# Designing a minibinder for a cadherin-like protein

The target is a cadherin-like domain-containing protein from *Ponticaulis profundi*.

Target sequence: APVAVADSYAVDEDGTLTVNATNGVLANDTDVEGDTLTASLVTDVSNGTLTFNADGSFTYTPDANFNGTDSFTYRVNDGNTVTVTLNVGAVNDAPTAVADGFTVSEDSGATTLDVLANDFDTEGDAITITSVTQPLGGTVTITNGGTDVSFTPDADFNGTTSFTYTVNGGDTATVMLTVTPVNDAPVGTDGS

Starting binder sequence: DRFTQKMTISITRDENGKVKEASFSMETTLDIKDPGMKKIMEAKFKANQKSLEKLFDESIKAQ

A model of the two together, with the target as the first chain:
């Protein structure tokens, strides 16, 4: 009798998963006797639309706004029922980084920049900063466990500069920095 | 769905350190299937671009 092996597939929440027969549910199934393998659907998905074919190919489209786990079960010939897991969303739904601008003074020291405030993930997944480039005129570090950056201007630098950051999933954004000069001339401090 | 917003700034200075040329550009990609969401994201990105253009212009004037 054929031996069915459980499979797992992933799809973006707004995508369609198309699995051809070569890569389908029968691809991992074995029959030591070399029988023709025919797949039949037993239990349908709950959070999408599935078209399942006897050659083990299928298409799956998740319901709008669904993410999480869906599943169906199938049987090969007269064998056991096998569960196929469909992982929807999180694997391919990377956060979007959006361009930002900030103004600091040249004597501000380390300033926390909330670069993620205008960034988003349509599923509400966590957004973390994985890398930054270094601007002219200062130093940028990743802080607060990857949720903020800290910018420290170089001594005597003022003007416009920029750096980029990368979030989980690989998207990037440019941050424009304006470093204002310090008007540190005394006002009435000489007492004369 | 795929949406990105990429900003590029460029500043060149003369031999006295004074701003000679400055440019700002923004490239937006909006590949969004739901028309309602697309309209919302277009408005958000347009507002962000306008805000950043204003910040850049004011920064350059101060230099």
């Amino acid at each position: 009798a054929p031996v069915a092996v459980a499979d797992s597939y992933a799809v973006d929440e707004d995508g369609t998963l198309t699995v051809n027969a070569t890569n389908g549910v029968l691809a991992n199934d074995t029959d030591v006797e070399g029988d023709t393998l025919t797949a039949s659907l037993v239990t349908d998905v709950s959070n999408g639309t599935l078209t399942f074919n006897a050659d083990g190919s299928f298409t799956y489209t998740p319901d709008a706004n669904f993410n999480g786990t869906d599943s169906f079960t199938y049987r090969v010939n007269d064998g056991n029922t096998v569960t196929v897991t469909l992982n929807v969303g999180a694997v391919n739904d990377a956060p979007t980084a959006v361009a930002d601008g900030f103004t600091v003074s040249e004597d501000s020291g380390a300033t926390t920049l909330d670069v993620l405030a205008n960034d988003f993930d349509t599923e509400g997944d966590a957004i973390t900063i994985t890398s930054v480039t270094q601007p002219l005129g200062g130093t940028v570090t990743i802080t607060n466990g990857g949720t903020d950056v800290s910018f420290t201007p170089d001594a005597d630098f003022n003007g416009t500069t920029s750096f980029t950051y990368t979030v989980n999933g690989g998207d990037t954004a440019t941050v424009m920095l304006t470093v204002t000069p310090v008007n540190d001339a005394p006002v009435g401090t000489d007492g004369s | 769905d795929r949406f990105t917003q990429k900003m590029t700034i460029s500043i060149t200075r003369d031999e006295n350190g004074k701003v000679k040329e400055a440019s700002f550009s923004m490239e937006t990609t909006l590949d969004i299937k739901d028309p309602g969401m697309k309209k919302i994201m277009e408005a958000k990105f347009k507002a962000n671009q306008k805000s950043l253009e204003k910040l850049f212009d004011e920064s350059i004037k101060a230099q």

All structures here, and all verdicts on whether binding rises, falls or holds, are computed rather than measured.

## The binder's first strand and helix

The first design makes Q5W, K33A and L55S in the starting binder. Its strand residue Q5 grazes target A97, V98 and A99, loop residue K33 hydrogen-bonds to the backbone of target D14, and helix residue L55 rests on target G101 and M176. Will the target be bound less tightly after these substitutions?

Yes, far less tightly, by prediction, so the starting binder remains the running best. No reliable complex emerges. Serine probably leaves target M176 less covered, and tryptophan may crowd the strand, but the three effects cannot be separated.

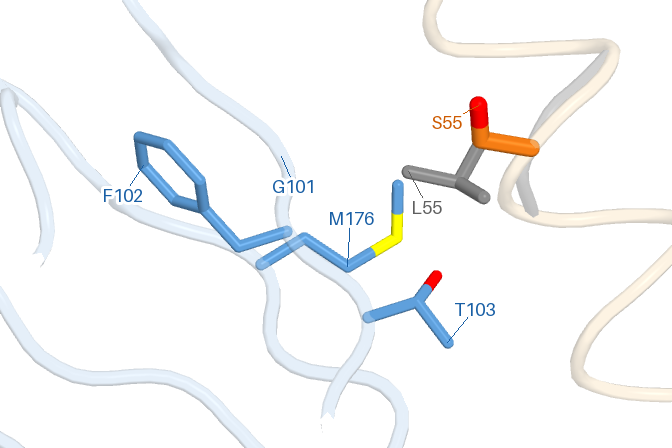
L55S is overlaid on the earlier pose near target G101, F102 and M176, with the old side chain gray, the new one orange and target residues blue. The close-ups each come from a single predicted structure, whose polar contacts are dashed; the text goes by what most predictions agree on, which may be fewer bonds.

Next come M41L and Q63H. Binder M41, in the helix, touches target F120, while the terminal Q63 lies against target G159 and hydrogen-bonds to T160. Which better describes this design: a stronger binder than the running best, or a weaker one?

A weaker one, as modelled, and it is set aside. Its position on the target is uncertain. Histidine is shorter and stiffer than glutamine and may miss the bond to target T160, though neither substitution is tested alone.

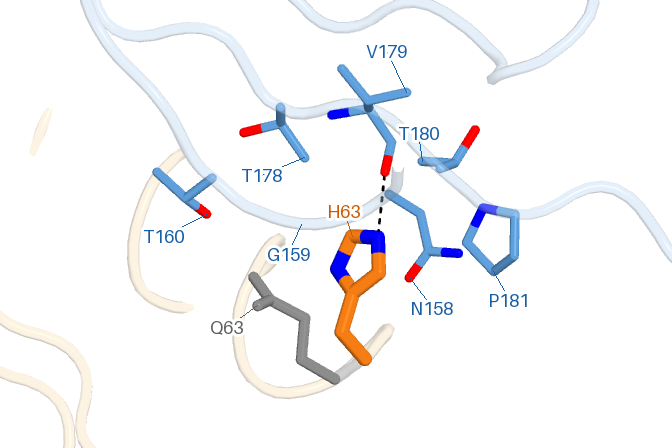
Q63H is shown with target G159, T160 and T178.

Binder F3, on the first strand, contacts target T96, F120 and T122. M26, on the binder's second strand, has no lasting partner, and S59, in its helix, hydrogen-bonds to target T160 and T178. What are F3L, M26V and S59A likely to do to binding?

They are predicted to diminish it greatly, and none is kept. The bound arrangement is unresolved. Alanine lacks the hydroxyl that pairs with the target threonines, a plausible cost, although the other substitutions may contribute.

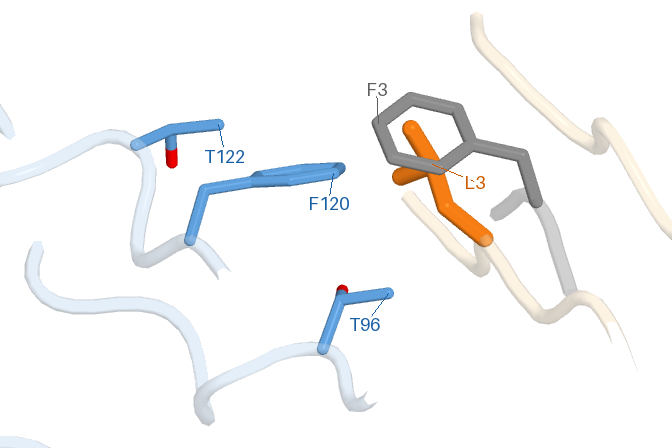
F3L is shown beside target T96, F120 and T122.

Another design combines M7F, M26K and Q63A. Binder M7 lies against target A99, T174, V175 and M176, with a backbone hydrogen bond to T174. Binder M26 makes no steady contact, and Q63 meets target G159 and T160. How does this set affect affinity?

Computed affinity decreases sharply, leaving the running best unchanged. The model cannot place this binder with confidence. A rigid ring may fit poorly where flexible methionine lies close to the target's strand, and alanine gives up glutamine's hydrogen-bonding side chain.

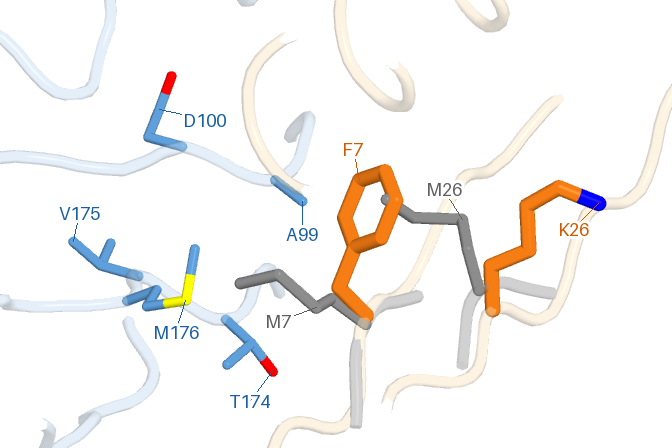
M7F and M26K are overlaid on the earlier pose, with target A99, T174 and M176 drawn.

F3I replaces the binder's ring beside target T96, F120 and T122, while S51W enlarges a helix residue with no regular target contact. In terms of binding, is this design an improvement or a regression?

A predicted improvement, and it becomes the running best. Binder I3 still touches target T96 and F120, and W51 now lies on target D100 and G101. Glycine leaves the backbone exposed, which may suit a flat indole ring, though the gain belongs to the pair of substitutions.

Elsewhere, binder Q5 gains contact and a hydrogen bond with target A99, and binder K44 reaches target F120. Binder M7 loses target A99 and its bond to T174, and binder I9 loses target S162.

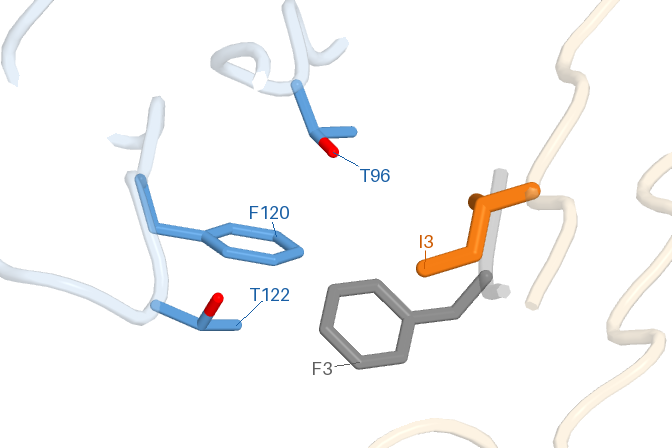
F3I is shown with target T96, F120 and T122.

## The N-terminus and the surface around target A99

In the running best, neither the binder's terminal D1 nor its second-strand D31 holds a steady target contact. Will the target be bound less tightly after D1Q and D31E?

No, about equally tightly, according to the prediction, and the pair is not adopted. Binder Q1 touches target D93, while E31 stays free of the target. Removing a negative charge may ease the approach to that aspartate, but no net benefit appears.

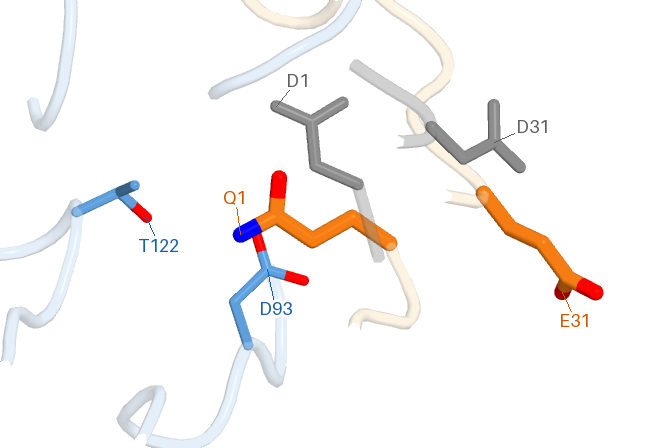
D1Q and D31E are shown with target D93 and T122.

D1Q is now paired with Q5A. Binder D1 is unengaged, whereas Q5 rests against target A99 and hydrogen-bonds to its backbone. Is this a stronger binder than the running best, or a weaker one?

A much weaker one is predicted, with no dependable binding geometry, so it is dropped. Since D1Q is tolerated in the preceding design, Q5A is the likelier cause: a methyl group can replace neither glutamine's reach nor its amide.

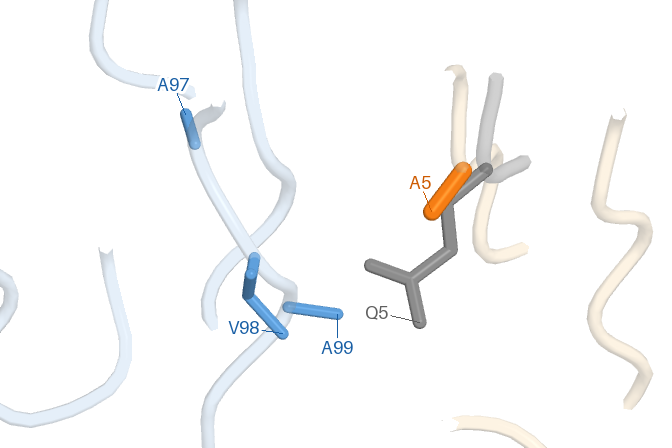
Q5A is overlaid on the earlier pose beside target A97, V98 and A99.

Q5Y changes that same partner of target A99, and K44L changes a binder helix residue that leans on target F120. What is this combination likely to do to binding?

It is expected to diminish binding severely and is not retained. No convincing complex is found. Tyrosine may be too bulky beside the target backbone, and branched leucine may not follow the target's ring as lysine's long chain does.

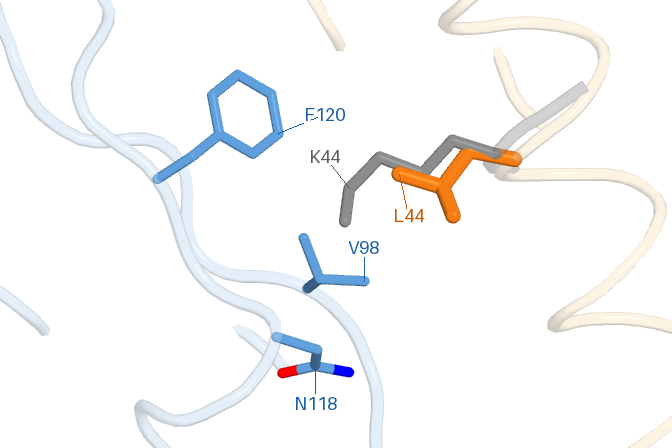
K44L is overlaid on the earlier pose near target V98, N118 and F120.

Along the binder's helix, L52 covers target A99 and D100, and L55 covers target G101 and M176. What effect do L52Y and L55E have on affinity?

Predicted affinity falls steeply, and both leucines stay. New contacts cannot be read reliably. Tyrosine may overfill its space, while glutamate would bring a negative charge onto a largely nonpolar patch near target D100.

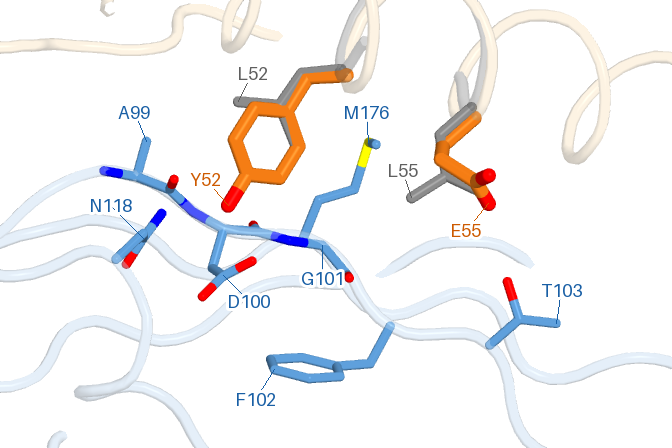
L52Y and L55E are overlaid on the earlier pose near target A99, D100, G101 and M176.

The next design carries D1Q, Q5A and E27S. Binder D1 and second-strand E27 lack stable contacts, while Q5 bonds to the backbone of target A99. For binding, is this an improvement or a regression over the running best?

A large regression, as computed, and it is discarded. The binder again finds no settled placement. E27S does not rescue the D1Q and Q5A pair, consistent with a need for glutamine at binder position 5.

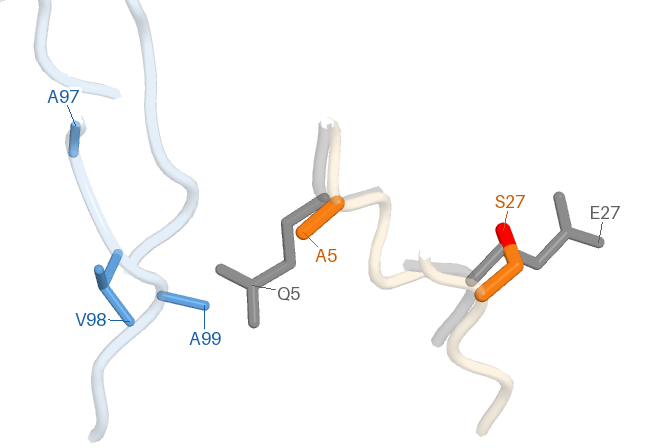
Q5A and E27S are overlaid on the earlier pose, with target A97, V98 and A99 drawn.

Q5V, I9Y and I11T all fall on the binder's first strand, where the existing residues touch target A99, M176 and T160, respectively. Will the target be held less tightly?

Yes, much less tightly in the model, so the running best stands. Without a trustworthy complex, the cause is uncertain. Valine removes an amide, tyrosine adds bulk beside target M176, and threonine offers less nonpolar surface, any of which could unsettle the strand.

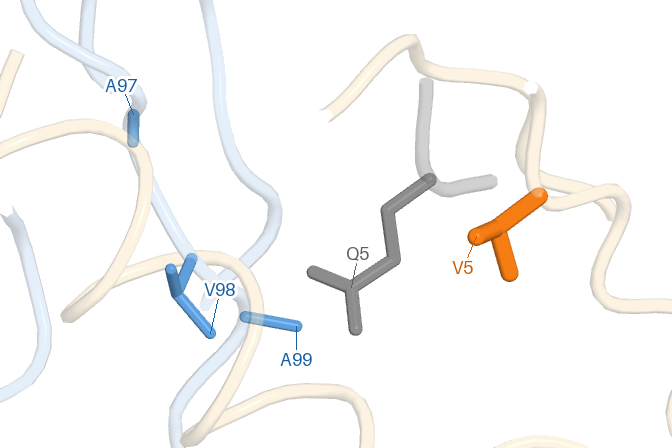
Q5V is overlaid on the earlier pose next to target A97, V98 and A99.

In the binder's helix, F45 contacts target V98 and F120, L52 contacts target A99 and D100, and I60 just brushes target T160. Do F45I, L52F and I60T make a stronger binder or a weaker one?

A far weaker one, by prediction, and none is carried forward. The docking is unresolved. Shrinking one contact residue while enlarging another may stop the helix from lying evenly, and an aromatic residue at binder position 52 again accompanies a loss.

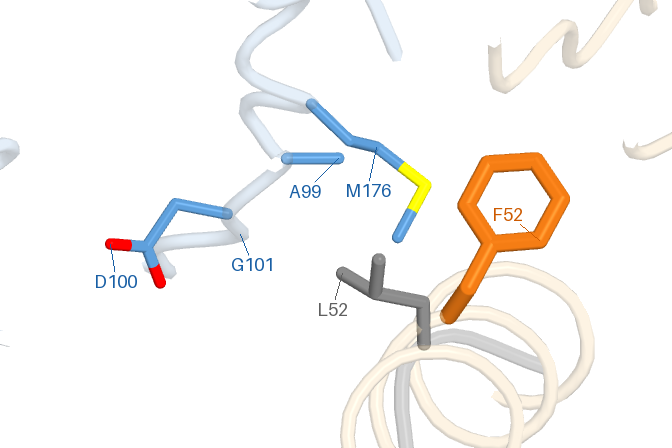
L52F is overlaid on the earlier pose by target A99, D100, G101 and M176.

## The rim of the interface and the patch around target M176

Binder D1 at the terminus, T4 on the first strand and I40 in the helix all lack persistent target contacts. What are D1Q, T4S and I40Q likely to do to binding?

They are predicted to enhance it, giving a new running best. Binder Q1 only skims target T122, and S4 and Q40 remain off the interface. Binder K6 gains a salt bridge to target D171 and a hydrogen bond to the T172 backbone, and binder M7 regains target A99. Meanwhile, binder Q5 and K44 lose their holds on target A99 and F120.

A small shift of the strand could be responsible, but the substituted residues' own contacts do not explain the gain.

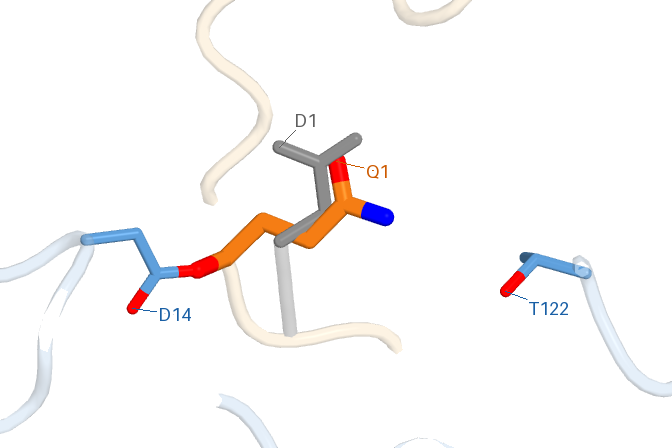
D1Q is shown near target D14 and T122, with the old binder overlaid on the new pose.

Binder I3 now touches target F120, I9 touches target S162 and M176, and helix residue F56 touches target T160 and M176. How do I3M, I9M and F56V change affinity?

Modelled affinity drops heavily, and the design is passed over. It yields no credible bound structure. Binder positions 9 and 56 approach target M176 from strand and helix, so a more flexible residue at one and a smaller residue at the other may loosen their shared grip.

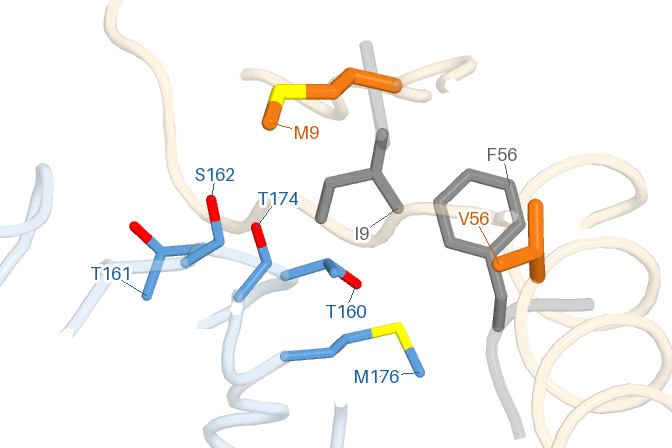
I9M and F56V are overlaid on the earlier pose near target T160, S162 and M176.

Binder Q5 is now only lightly in touch with target A97, V98 and A99, while L52 still sits on target A99 and D100. Is the design with Q5H and L52F an improvement or a regression in binding?

A severe predicted regression, so neither substitution is kept. Its placement is too uncertain to assign contacts. Crowding at binder position 52 would fit every aromatic replacement tried there. Yet each replacement of Q5 also accompanies a loss, so either could be responsible.

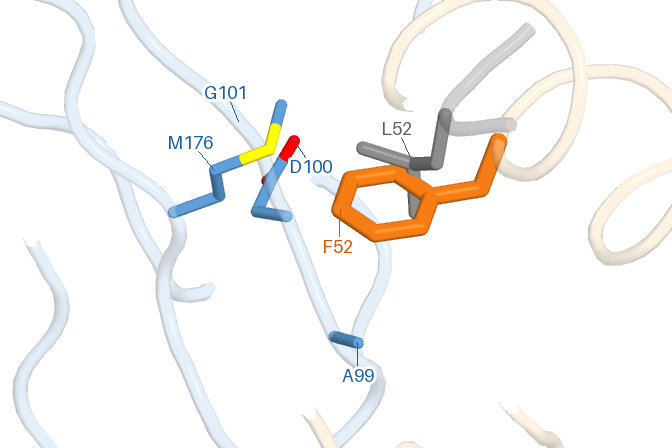
L52F is shown with target A99, D100, G101 and M176.

## Along the helix and its neighboring strands

M41L returns, this time with K50E. Both lie in the binder's helix, where M41 meets target F120 and K50 has no consistent target partner. Will the target be bound less tightly?

No, more tightly, the prediction says, and this becomes the running best. Binder L41 keeps the contact with target F120, and E50 gains none, so the contacts leave the gain unexplained. Leucine may supply similar nonpolar surface with less flexibility, or the charge reversal may act indirectly. The result also points toward Q63H as the liability in the earlier pairing with M41L.

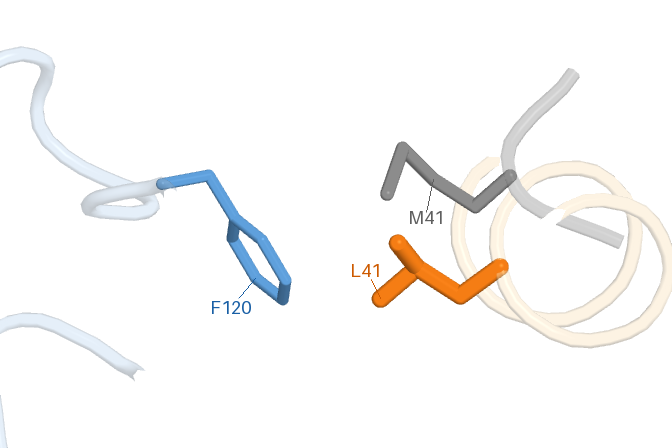
M41L is shown beside target F120.

Binder T28 on the second strand, P35 near the start of the helix and D57 near its end make no sustained target contacts. Do T28N, P35K and D57A give a stronger binder or a weaker one?

A stronger one, as computed, and all three enter the running best. None of the new residues engages the target, but binder Q1 now touches target D93 and hydrogen-bonds to T122, and binder F56 renews contact with target T160. The benefit seems indirect. Alanine favors a helix more than aspartate does, and a more positive binder may suit this acidic target.

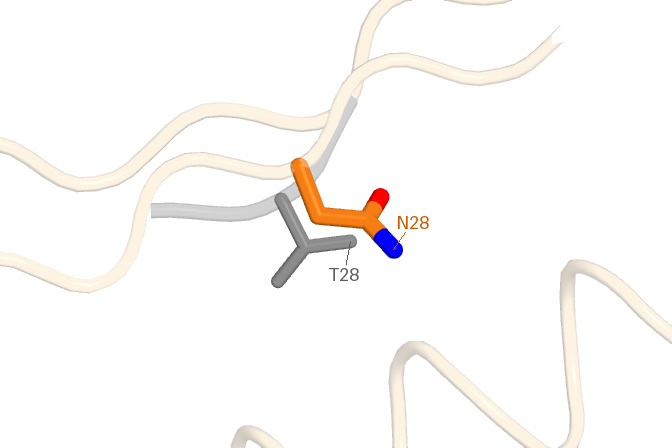
T28N is shown with no target residue close enough to draw.

Binder M7 nestles against target A99, T174 and M176 and has a backbone bond to T174, while binder S59 hydrogen-bonds to target T160 and T178. What are M7I and S59A likely to do to binding?

They are expected to diminish it greatly, and the running best is retained. No well-defined complex results. Isoleucine branches close to the backbone and may not fit methionine's space, while alanine again removes the hydroxyl serving the target threonines. Their separate costs are unknown.

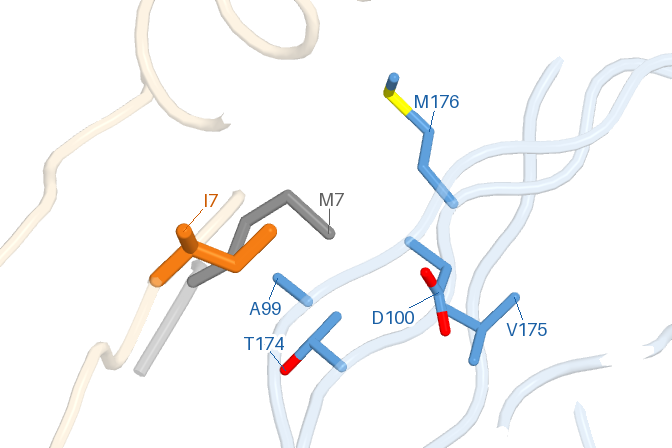
M7I is shown among target A99, T174, V175 and M176.

## The whole interface

The best design overall carries D1Q, F3I, T4S, T28N, P35K, I40Q, M41L, K50E, S51W and D57A. It is predicted to bind far better than the starting binder, and its interface is modelled with confidence.

Final binder sequence: QRISQKMTISITRDENGKVKEASFSMENTLDIKDKGMKKQLEAKFKANQEWLEKLFAESIKAQ

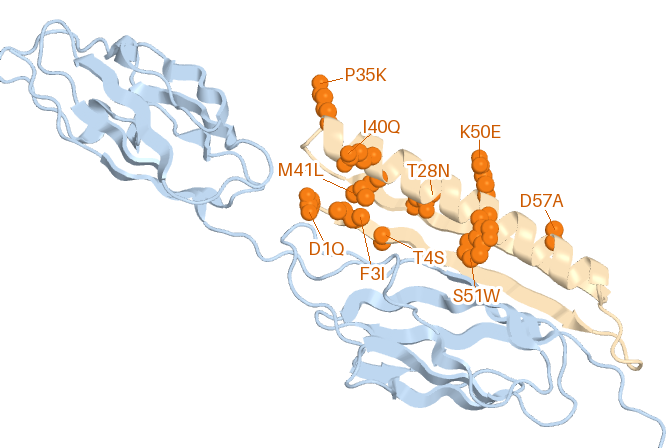
The final complex shows the target in pale blue and the binder in pale orange, with side chains that differ from the start as orange spheres.

The predictions favor a binder that covers two nonpolar patches. Around target M176, they favor flexible M7, aliphatic I9, L52 and L55, and aromatic F56, with binder I11 nearby on target T160. Around target F120, they favor binder I3, L41, F45 and the long chain of K44. A broad ring at binder position 51 extends the coverage over target D100 and G101.

The favored polar contacts surround these patches. The hydroxyl of binder S59 pairs with target T160 and T178, and binder Q63 also bonds to T160. Binder K6 offers a positive charge to target D171, while binder N48 and K33 bond to the target backbone at A99 and D14. Binder Q1 reaches target D93 and T122, and glutamine appears worth keeping at position 5 despite its intermittent contacts.

The predictions disfavor designs that put aromatic residues at binder position 52, make position 55 polar, remove the hydroxyl at 59, or replace Q5, M7, I9 or Q63. Each warning is an inference from substitutions made in groups. The favored route keeps those residues, retains nonpolar side chains beside target F120, and varies the rim and the positions outside the interface.